User: The target is a bacterial NTF2 enzyme family protein, possibly one domain of it: MSIPQDPVEAQLQAYNARDVDAFMACYTDDCVVEDGDGTRMMAGSEQMRERYAALFAGSPHLHCTLVTRIRVGEHVMDEERISGRLGTPEGETRHAVAVYKLRGDKICHVRFYRDQQKWR
The starting binder is a nanobody: EVQLVESGGGLVQPGRSLTLSCAASGFTVSDYVMGWYRQAPGKQRELVAAIYDDTTGYADSVKGRFTISRDNAKNSIYLQMNSLRPEDTALYYCARIRVSWSFLSVDVWGQGTQVTVSS

Predicted structure:
């Protein structure tokens, strides 16, 4: 079949399909998600699944556009623009950089650097 | 004093309907993302439905059976639950939701109203 997929690309496709099972399959069970200042936002696949399932259910028009992807060793940095997120006014996007750390063929750590504009 | 007060829970037979209500005070519901969560025994709390502006969203397990709505004049949200099943048995919570870039969090919870679907 196809060559094994990059987990960062696979989770982006799952995100845009709002497919929580496919999304979580790209992450390790012990994955940690942090804000840009290192504050832990989520830890472990159970908490992560619950929160992304809620985001997907609440955001029927959710879409993440990849702007730039940089790969350095076991890190991938995705510049993203997100639209259709629950609570975001129609037509507006949010701009962020996600830095993923890979362990094997899965993501084990994410840090988000995001624009803290008045429309958060 | 921000409050959310749920009502309308109860014991019903499978296949029947219930309407849950949530009255908000201390803030205007139309200014916020509002939603219903539920927690079945031994399970995580899960988002059931959410509403913001003209947009509604639903968990797959309830799509086509549940409807969230908002009445701005009464500063309230509702959950119409049709075709209820035993697996819908849970404590249902009204929530004011804060949306972060990559996840949801709840900044105000109601105390919950019990829905039990049993023969």
């Amino acid at each position: 079949m196809s060559i094994p997929q990059d987990p960062v690309e696979a989770q982006l496709q799952a995100y845009n399909a709002r497919d929580v099972d496919a999304f979580m399959a790209c992450y390790t069970d012990d994955c940690v998600v942090e804000d840009g200042d290192g504050t832990r936002m989520m830890a472990g696949s159970e908490q992560m699944r619950e929160r992304y399932a809620a985001l997907f259910a609440g955001s029927p028009h959710l879409h993440c556009t990849l702007v730039t992807r940089i790969r350095v060793g076991e890190h991938v940095m995705d510049e993203e623009r997100i639209s259709g997120r629950l609570g975001t006014p129609e037509g507006e996007t949010r701009h962020a950089v996600a830095v993923y750390k890979l362990r094997g063929d899965k993501i084990c750590h994410v840090r988000f650097y995001r624009d803290q504009q008045k429309w958060r | 004093e921000v409050q959310l007060v749920e009502s309308g829970g109860g014991l019903v037979q499978p296949g029947r309907s219930l309407t849950l209500s949530c009255a908000a005070s201390g803030f205007t519901v139309s200014d916020y993302v509002m939603g219903w969560y539920r927690q079945a025994p031994g399970k995580q709390r899960e988002l059931v439905a959410a509403i913001y502006d003209d947009t509604t969203g639903y968990a797959d397990s309830v799509k086509g059976r549940f409807t969230i709505s908002r009445d701005n004049a009464k500063n309230s949200i509702y959950l119409q639950m049709n075709s209820l099943r035993p697996e819908d048995t849970a404590l249902y919570y009204c929530a004011r939701i804060r949306v972060s870039w990559s996840f949801l969090s709840v900044d105000v919870w109601g105390q919950g109203t019990q829905v039990t679907v049993s023969s």
Where do they meet?

Model: The structures and binding effects here are all computed, not measured. Numbering is sequential along each chain, without an antibody scheme.

The binder's CDR3 supplies much of the interface: W101 lies against target strand residues including I82 and F112, F103 against target M41, M42 and R51, and L104 against the target's helical A54 and L55. Binder V33, A50, V99 and L104 surround L86 on a target loop.

User: Could S100L in the binder weaken the interaction?

Model: Unlikely; predicted binding stays similar. Leucine trades a backbone hydrogen bond to target R85 for contact with target M41, while binder T55 leaves target P60. The starting design remains the current lead.

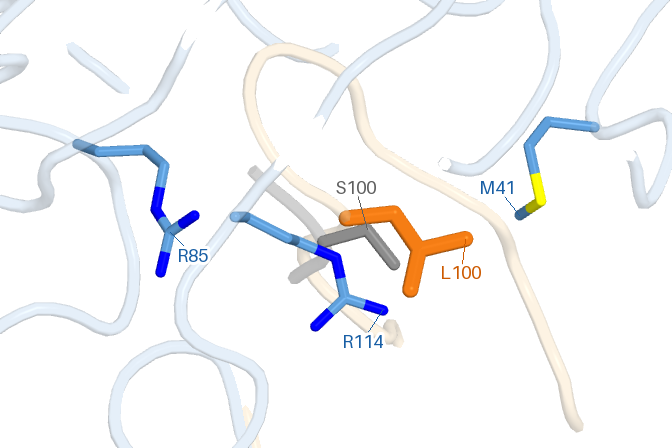
S100L near target M41 and R85, with the old side chain gray, the new one orange and target residues blue. Dashes in these pictures mark polar contacts in a single prediction; the discussion ignores those that don't recur across predictions.

User: What is the expected affinity change for Y52L?

Model: A predicted decrease. This CDR2 tyrosine rests on target G87. The variant cannot be placed reliably, so the cause is uncertain.

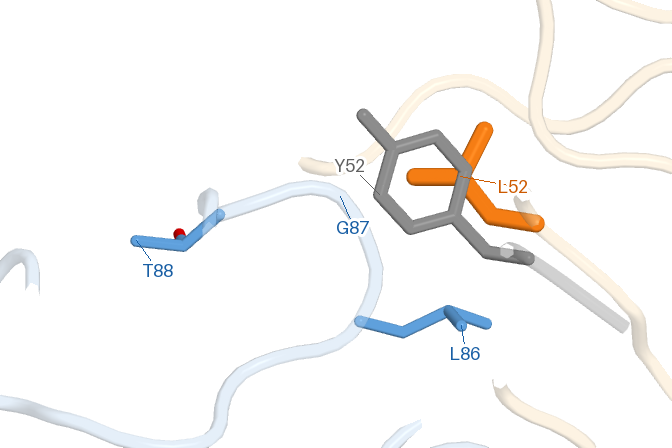
Y52L near target L86, G87 and T88.

User: I'm thinking about L104I. Worth it?

Model: Probably, yes. A gain in binding is predicted. Isoleucine touches the same target residues, A54, L55 and L86, though binder W101 loses target I82. Branching nearer the backbone may fit this hydrophobic patch better. L104I joins the current lead.

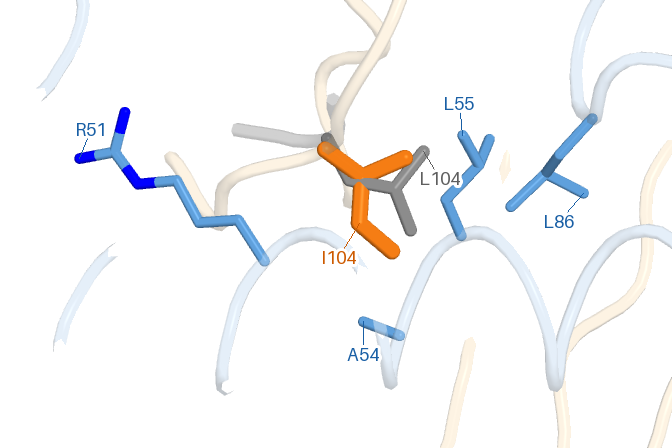
L104I near target A54, L55 and L86.

User: With I104 in place, could Y52L weaken the interaction?

Model: Yes, a large loss is predicted. The ring that covers target G87 is gone, and again no dependable pose emerges.

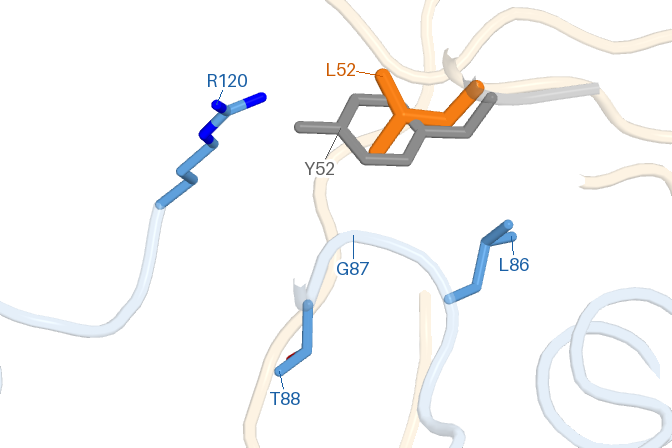
Y52L near target L86, G87 and R120.

User: What affinity change is expected for Y52R?

Model: A computed decrease. Arginine still reaches target G87, but binder W101 loses its backbone hydrogen bond to target R85, suggesting an effect that spreads to CDR3.

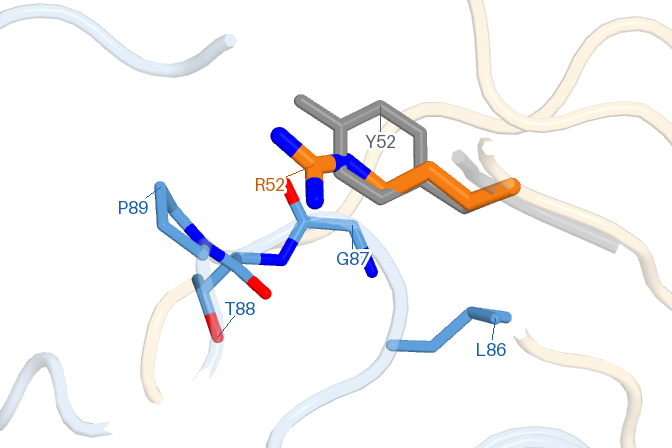
Y52R near target G87, T88 and P89.

User: Is V99H worth trying?

Model: Not for binding; no change is expected. This CDR3 position exchanges target L86 for G87 and R120, perhaps an even trade. The current lead keeps valine.

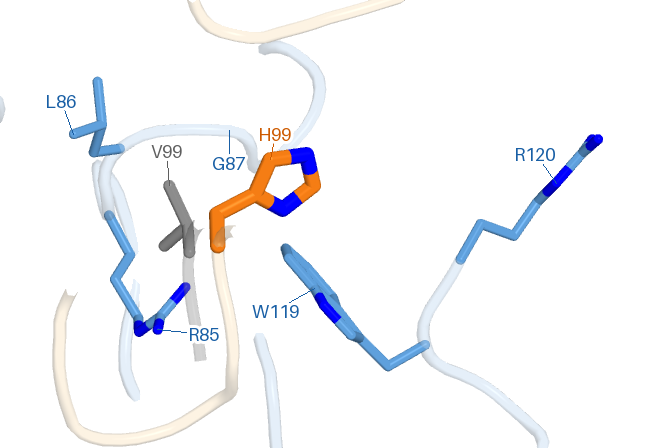
V99H near target L86, G87 and R120.

User: Could W101V weaken the interaction?

Model: Yes, weaker binding is predicted. Valine keeps target F112 and R114 and adds W119, but loses target M41 and the backbone hydrogen bond to R85, which may matter more.

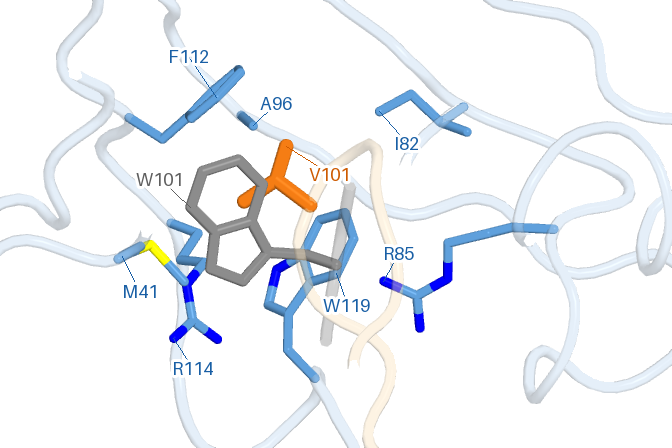
W101V near target R85, F112 and R114.

User: What is the expected affinity change for G57L?

Model: A large predicted decrease. This CDR2 glycine only grazes target A57, G58 and P60, and the variant has no trustworthy placement. Leucine may lack room or disfavor a backbone shape that glycine allows.

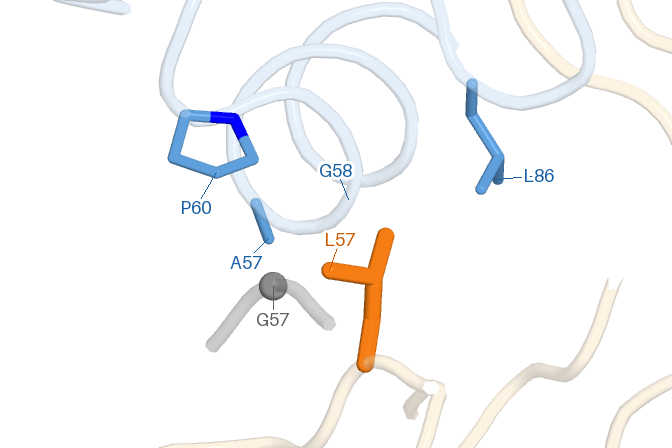
G57L near target A57, G58 and P60.

User: I'm considering A59V. Worth it?

Model: Probably not; binding is predicted to fall. Either residue at this CDR2 position only brushes target A57, so the contacts don't explain it.

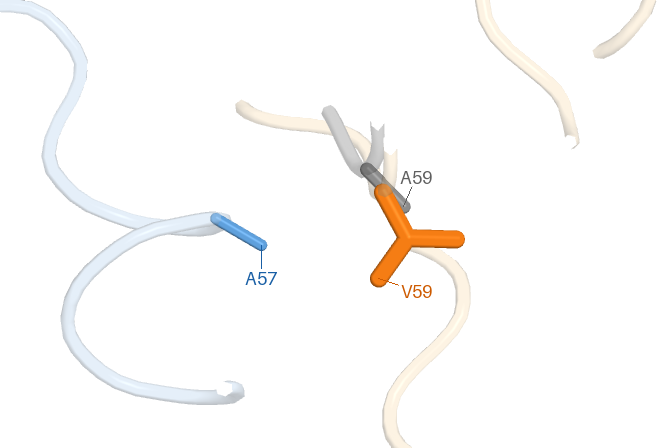
A59V near target A57.

User: Could Y52L+S100H+S102H weaken the interaction?

Model: Unlikely; it is predicted to stay similar. In CDR3, H102 replaces serine's faint contacts with packing against target Y15, F23, Y52 and F112, and hydrogen bonds to that Y52. Binder H100 adds target M41, L52 adds target R120, and W101 gains target E80 and I82. Binder Y58 loses its backbone hydrogen bond with target A57, possibly offsetting these gains. Nothing from this round is kept.

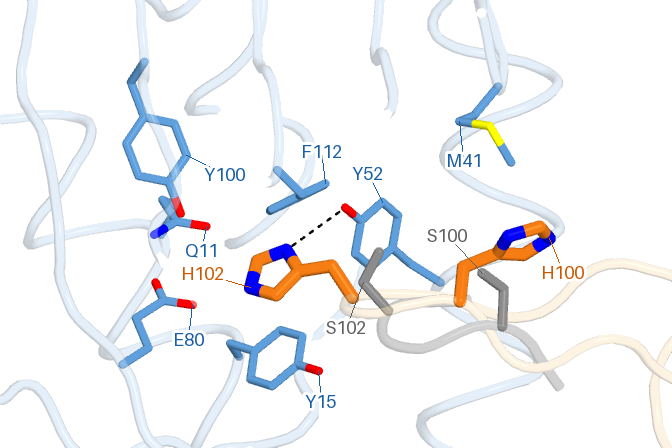
S100H+S102H near target Y15, M41, Y52 and F112.

User: What affinity change is expected for S102I?

Model: None to speak of is predicted. Isoleucine settles against target M41 and F112, but hydrophobic contact alone seems insufficient here. Serine stays.

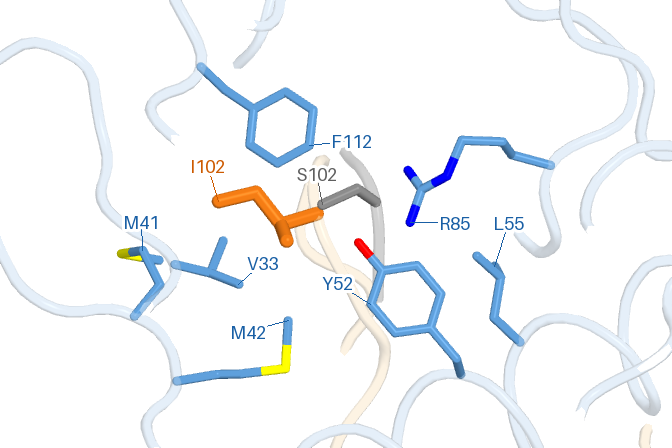
S102I near target M41 and F112.

User: Would T56Y+Y58D+S102M be worthwhile?

Model: Probably not; predicted binding drops. In CDR2, Y56 still only skims target P60, and D58 preserves the backbone hydrogen bond with target A57. Binder M102 meets target V33, M41 and F112, with a backbone hydrogen bond to R85. These contacts reveal no cause, and no single mutation can be blamed.

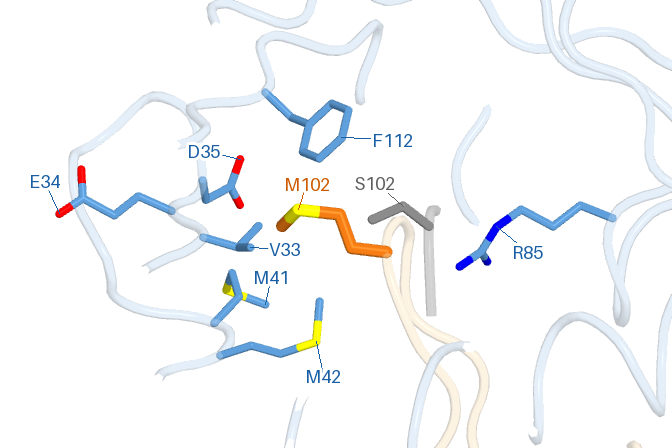
S102M near target V33, M41 and F112.

User: Could V33E in the binder weaken the interaction?

Model: Yes, it is predicted to weaken sharply. This CDR1 valine touches target L86, and burying a charge against leucine is probably costly, though there is no reliable pose to confirm that.

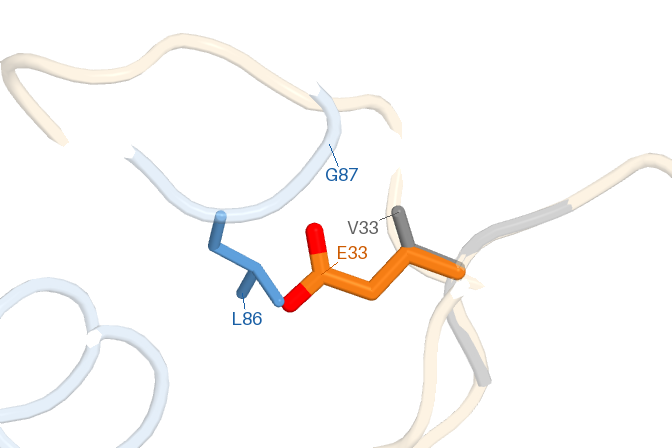
V33E laid onto the earlier design's pose, near target L86 and G87.

User: What is the expected affinity change for A50S?

Model: Essentially none is computed. This CDR2 position loosens its contact with target L86, while binder S102 gains target F112. A small polar group seems tolerable, but the current lead keeps alanine.

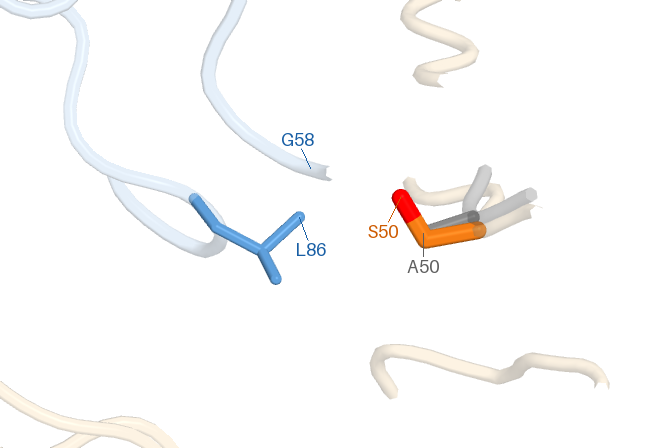
A50S near target G58 and L86.

User: I'm thinking about V33A+S100H+S102H. Worth it?

Model: Probably, yes; stronger binding is predicted. Binder A33 still touches target L86, and H100 adds target M41 while keeping its backbone hydrogen bond to R85. Binder H102 again sits among target Y15, F23, Y52 and F112, hydrogen bonding to that Y52. A polar ring plausibly suits this aromatic pocket. Binder I97 also gains target L86, and W101 gains target I82 and H95. No mutation earns sole credit, and all three join the current lead.

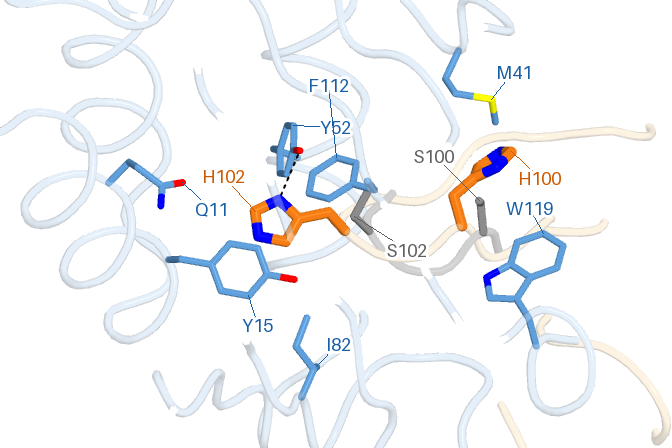
S100H+S102H near target Y15, M41, Y52 and F112.

User: Could W101T weaken the interaction?

Model: Unlikely; it is predicted to strengthen it. Threonine gives up tryptophan's broad packing on the target strands but keeps the backbone hydrogen bond to target R85, which valine loses in the earlier round. Binder F103 gains target F112. A smaller residue may fit better between the new histidines. W101T is carried forward.

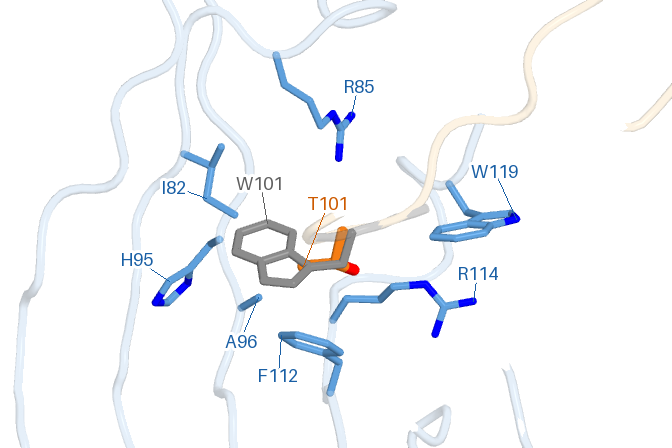
W101T near target I82, R85 and F112.

User: What affinity change is expected for Y52L on this lead?

Model: A predicted increase. Tyrosine lies along target G87, T88 and P89, whereas leucine meets target L86, G87 and R120. Binder D53 gains a salt bridge with target R120, and binder T55 hydrogen bonds to the target's G87 backbone. These may outweigh contacts lost by binder A33, Y37 and L47. Y52L is kept, its benefit apparently depending on the mutations already present.

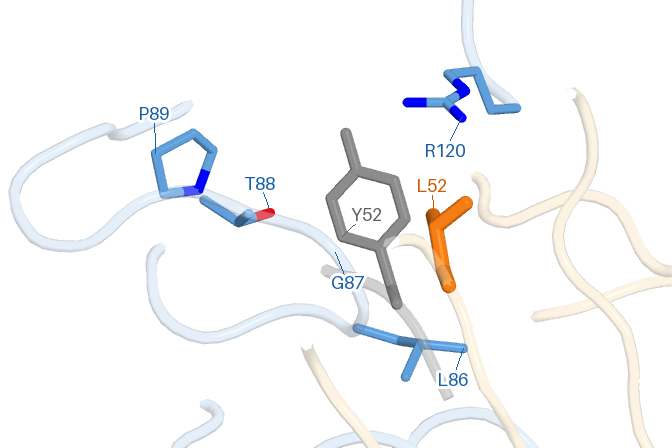
Y52L near target L86, G87, P89 and R120.

User: Is R98I worth making?

Model: Not for binding; no change is expected. Either residue at this CDR3 position leans on target W119, so the charge seems dispensable. Binder L52 loses target R120, and binder H102 loses target Y15. Arginine stays.

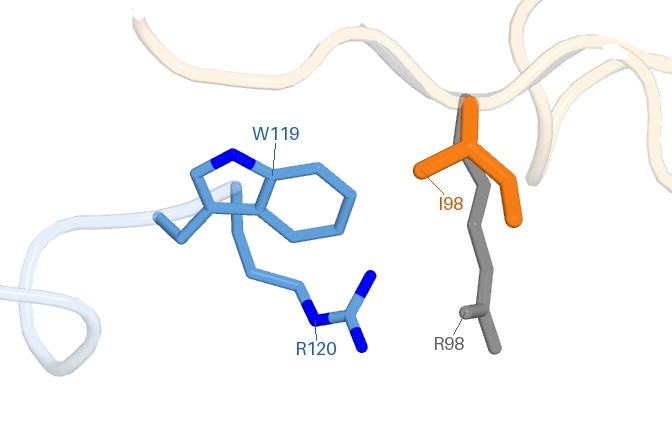
R98I near target W119 and R120.

User: Could V99W weaken the interaction?

Model: Yes, a large drop is predicted. Tryptophan reaches target L55 and G58 but loses valine's backbone hydrogen bonds with target R85 and R120. Binder A50, L52 and T55 also lose contacts, suggesting that the bulky ring displaces its neighbors.

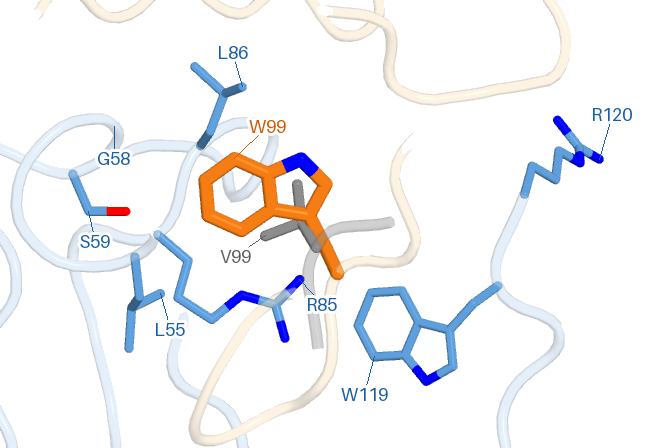
V99W near target L55, R85, L86 and R120.

User: Which design is best overall?

Model: The one carrying V33A+Y52L+S100H+W101T+S102H+L104I, which is predicted to bind far better than the start, with a confidently modelled interface: EVQLVESGGGLVQPGRSLTLSCAASGFTVSDYAMGWYRQAPGKQRELVAAILDDTTGYADSVKGRFTISRDNAKNSIYLQMNSLRPEDTALYYCARIRVHTHFISVDVWGQGTQVTVSS

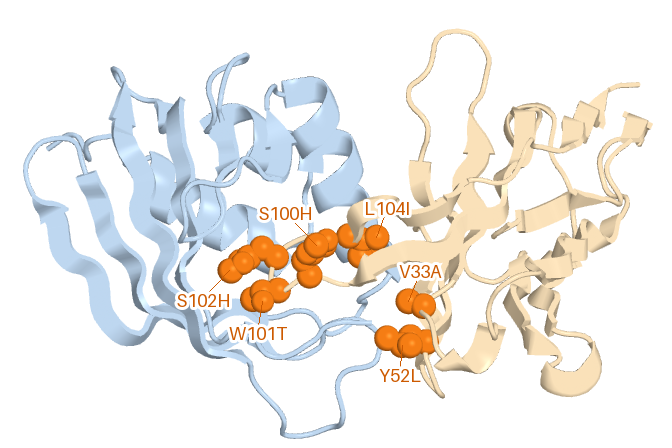
The final complex, with the target pale blue, the binder pale orange and the mutated side chains as orange spheres.

User: What does this target want from a binder?

Model: The predictions favor a CDR3 that combines packing with backbone hydrogen bonds. In the final model, binder H102 sits among target Y15, Y52, I82 and F112 and hydrogen bonds to target E80. The binder's aromatic F103 covers target M41 and M42, and its branched I104 fits target A54 and L55. Binder V99 and H100 hold target R85 through their backbones, with a small threonine favored at 101 once the histidines are present.

In CDR2, they favor a small residue at 50 against target L86 and, with the other mutations in place, leucine at 52, alongside an acidic D53 paired with target R120. Binder Y58 adds a backbone hydrogen bond with target A57.

They disfavor glutamate at binder position 33, arginine at 52, added bulk at 57 or 59, and tryptophan at 99. Extra contacts alone do not ensure a predicted gain, and a mutation disfavored in one design can be favored once its neighbors change.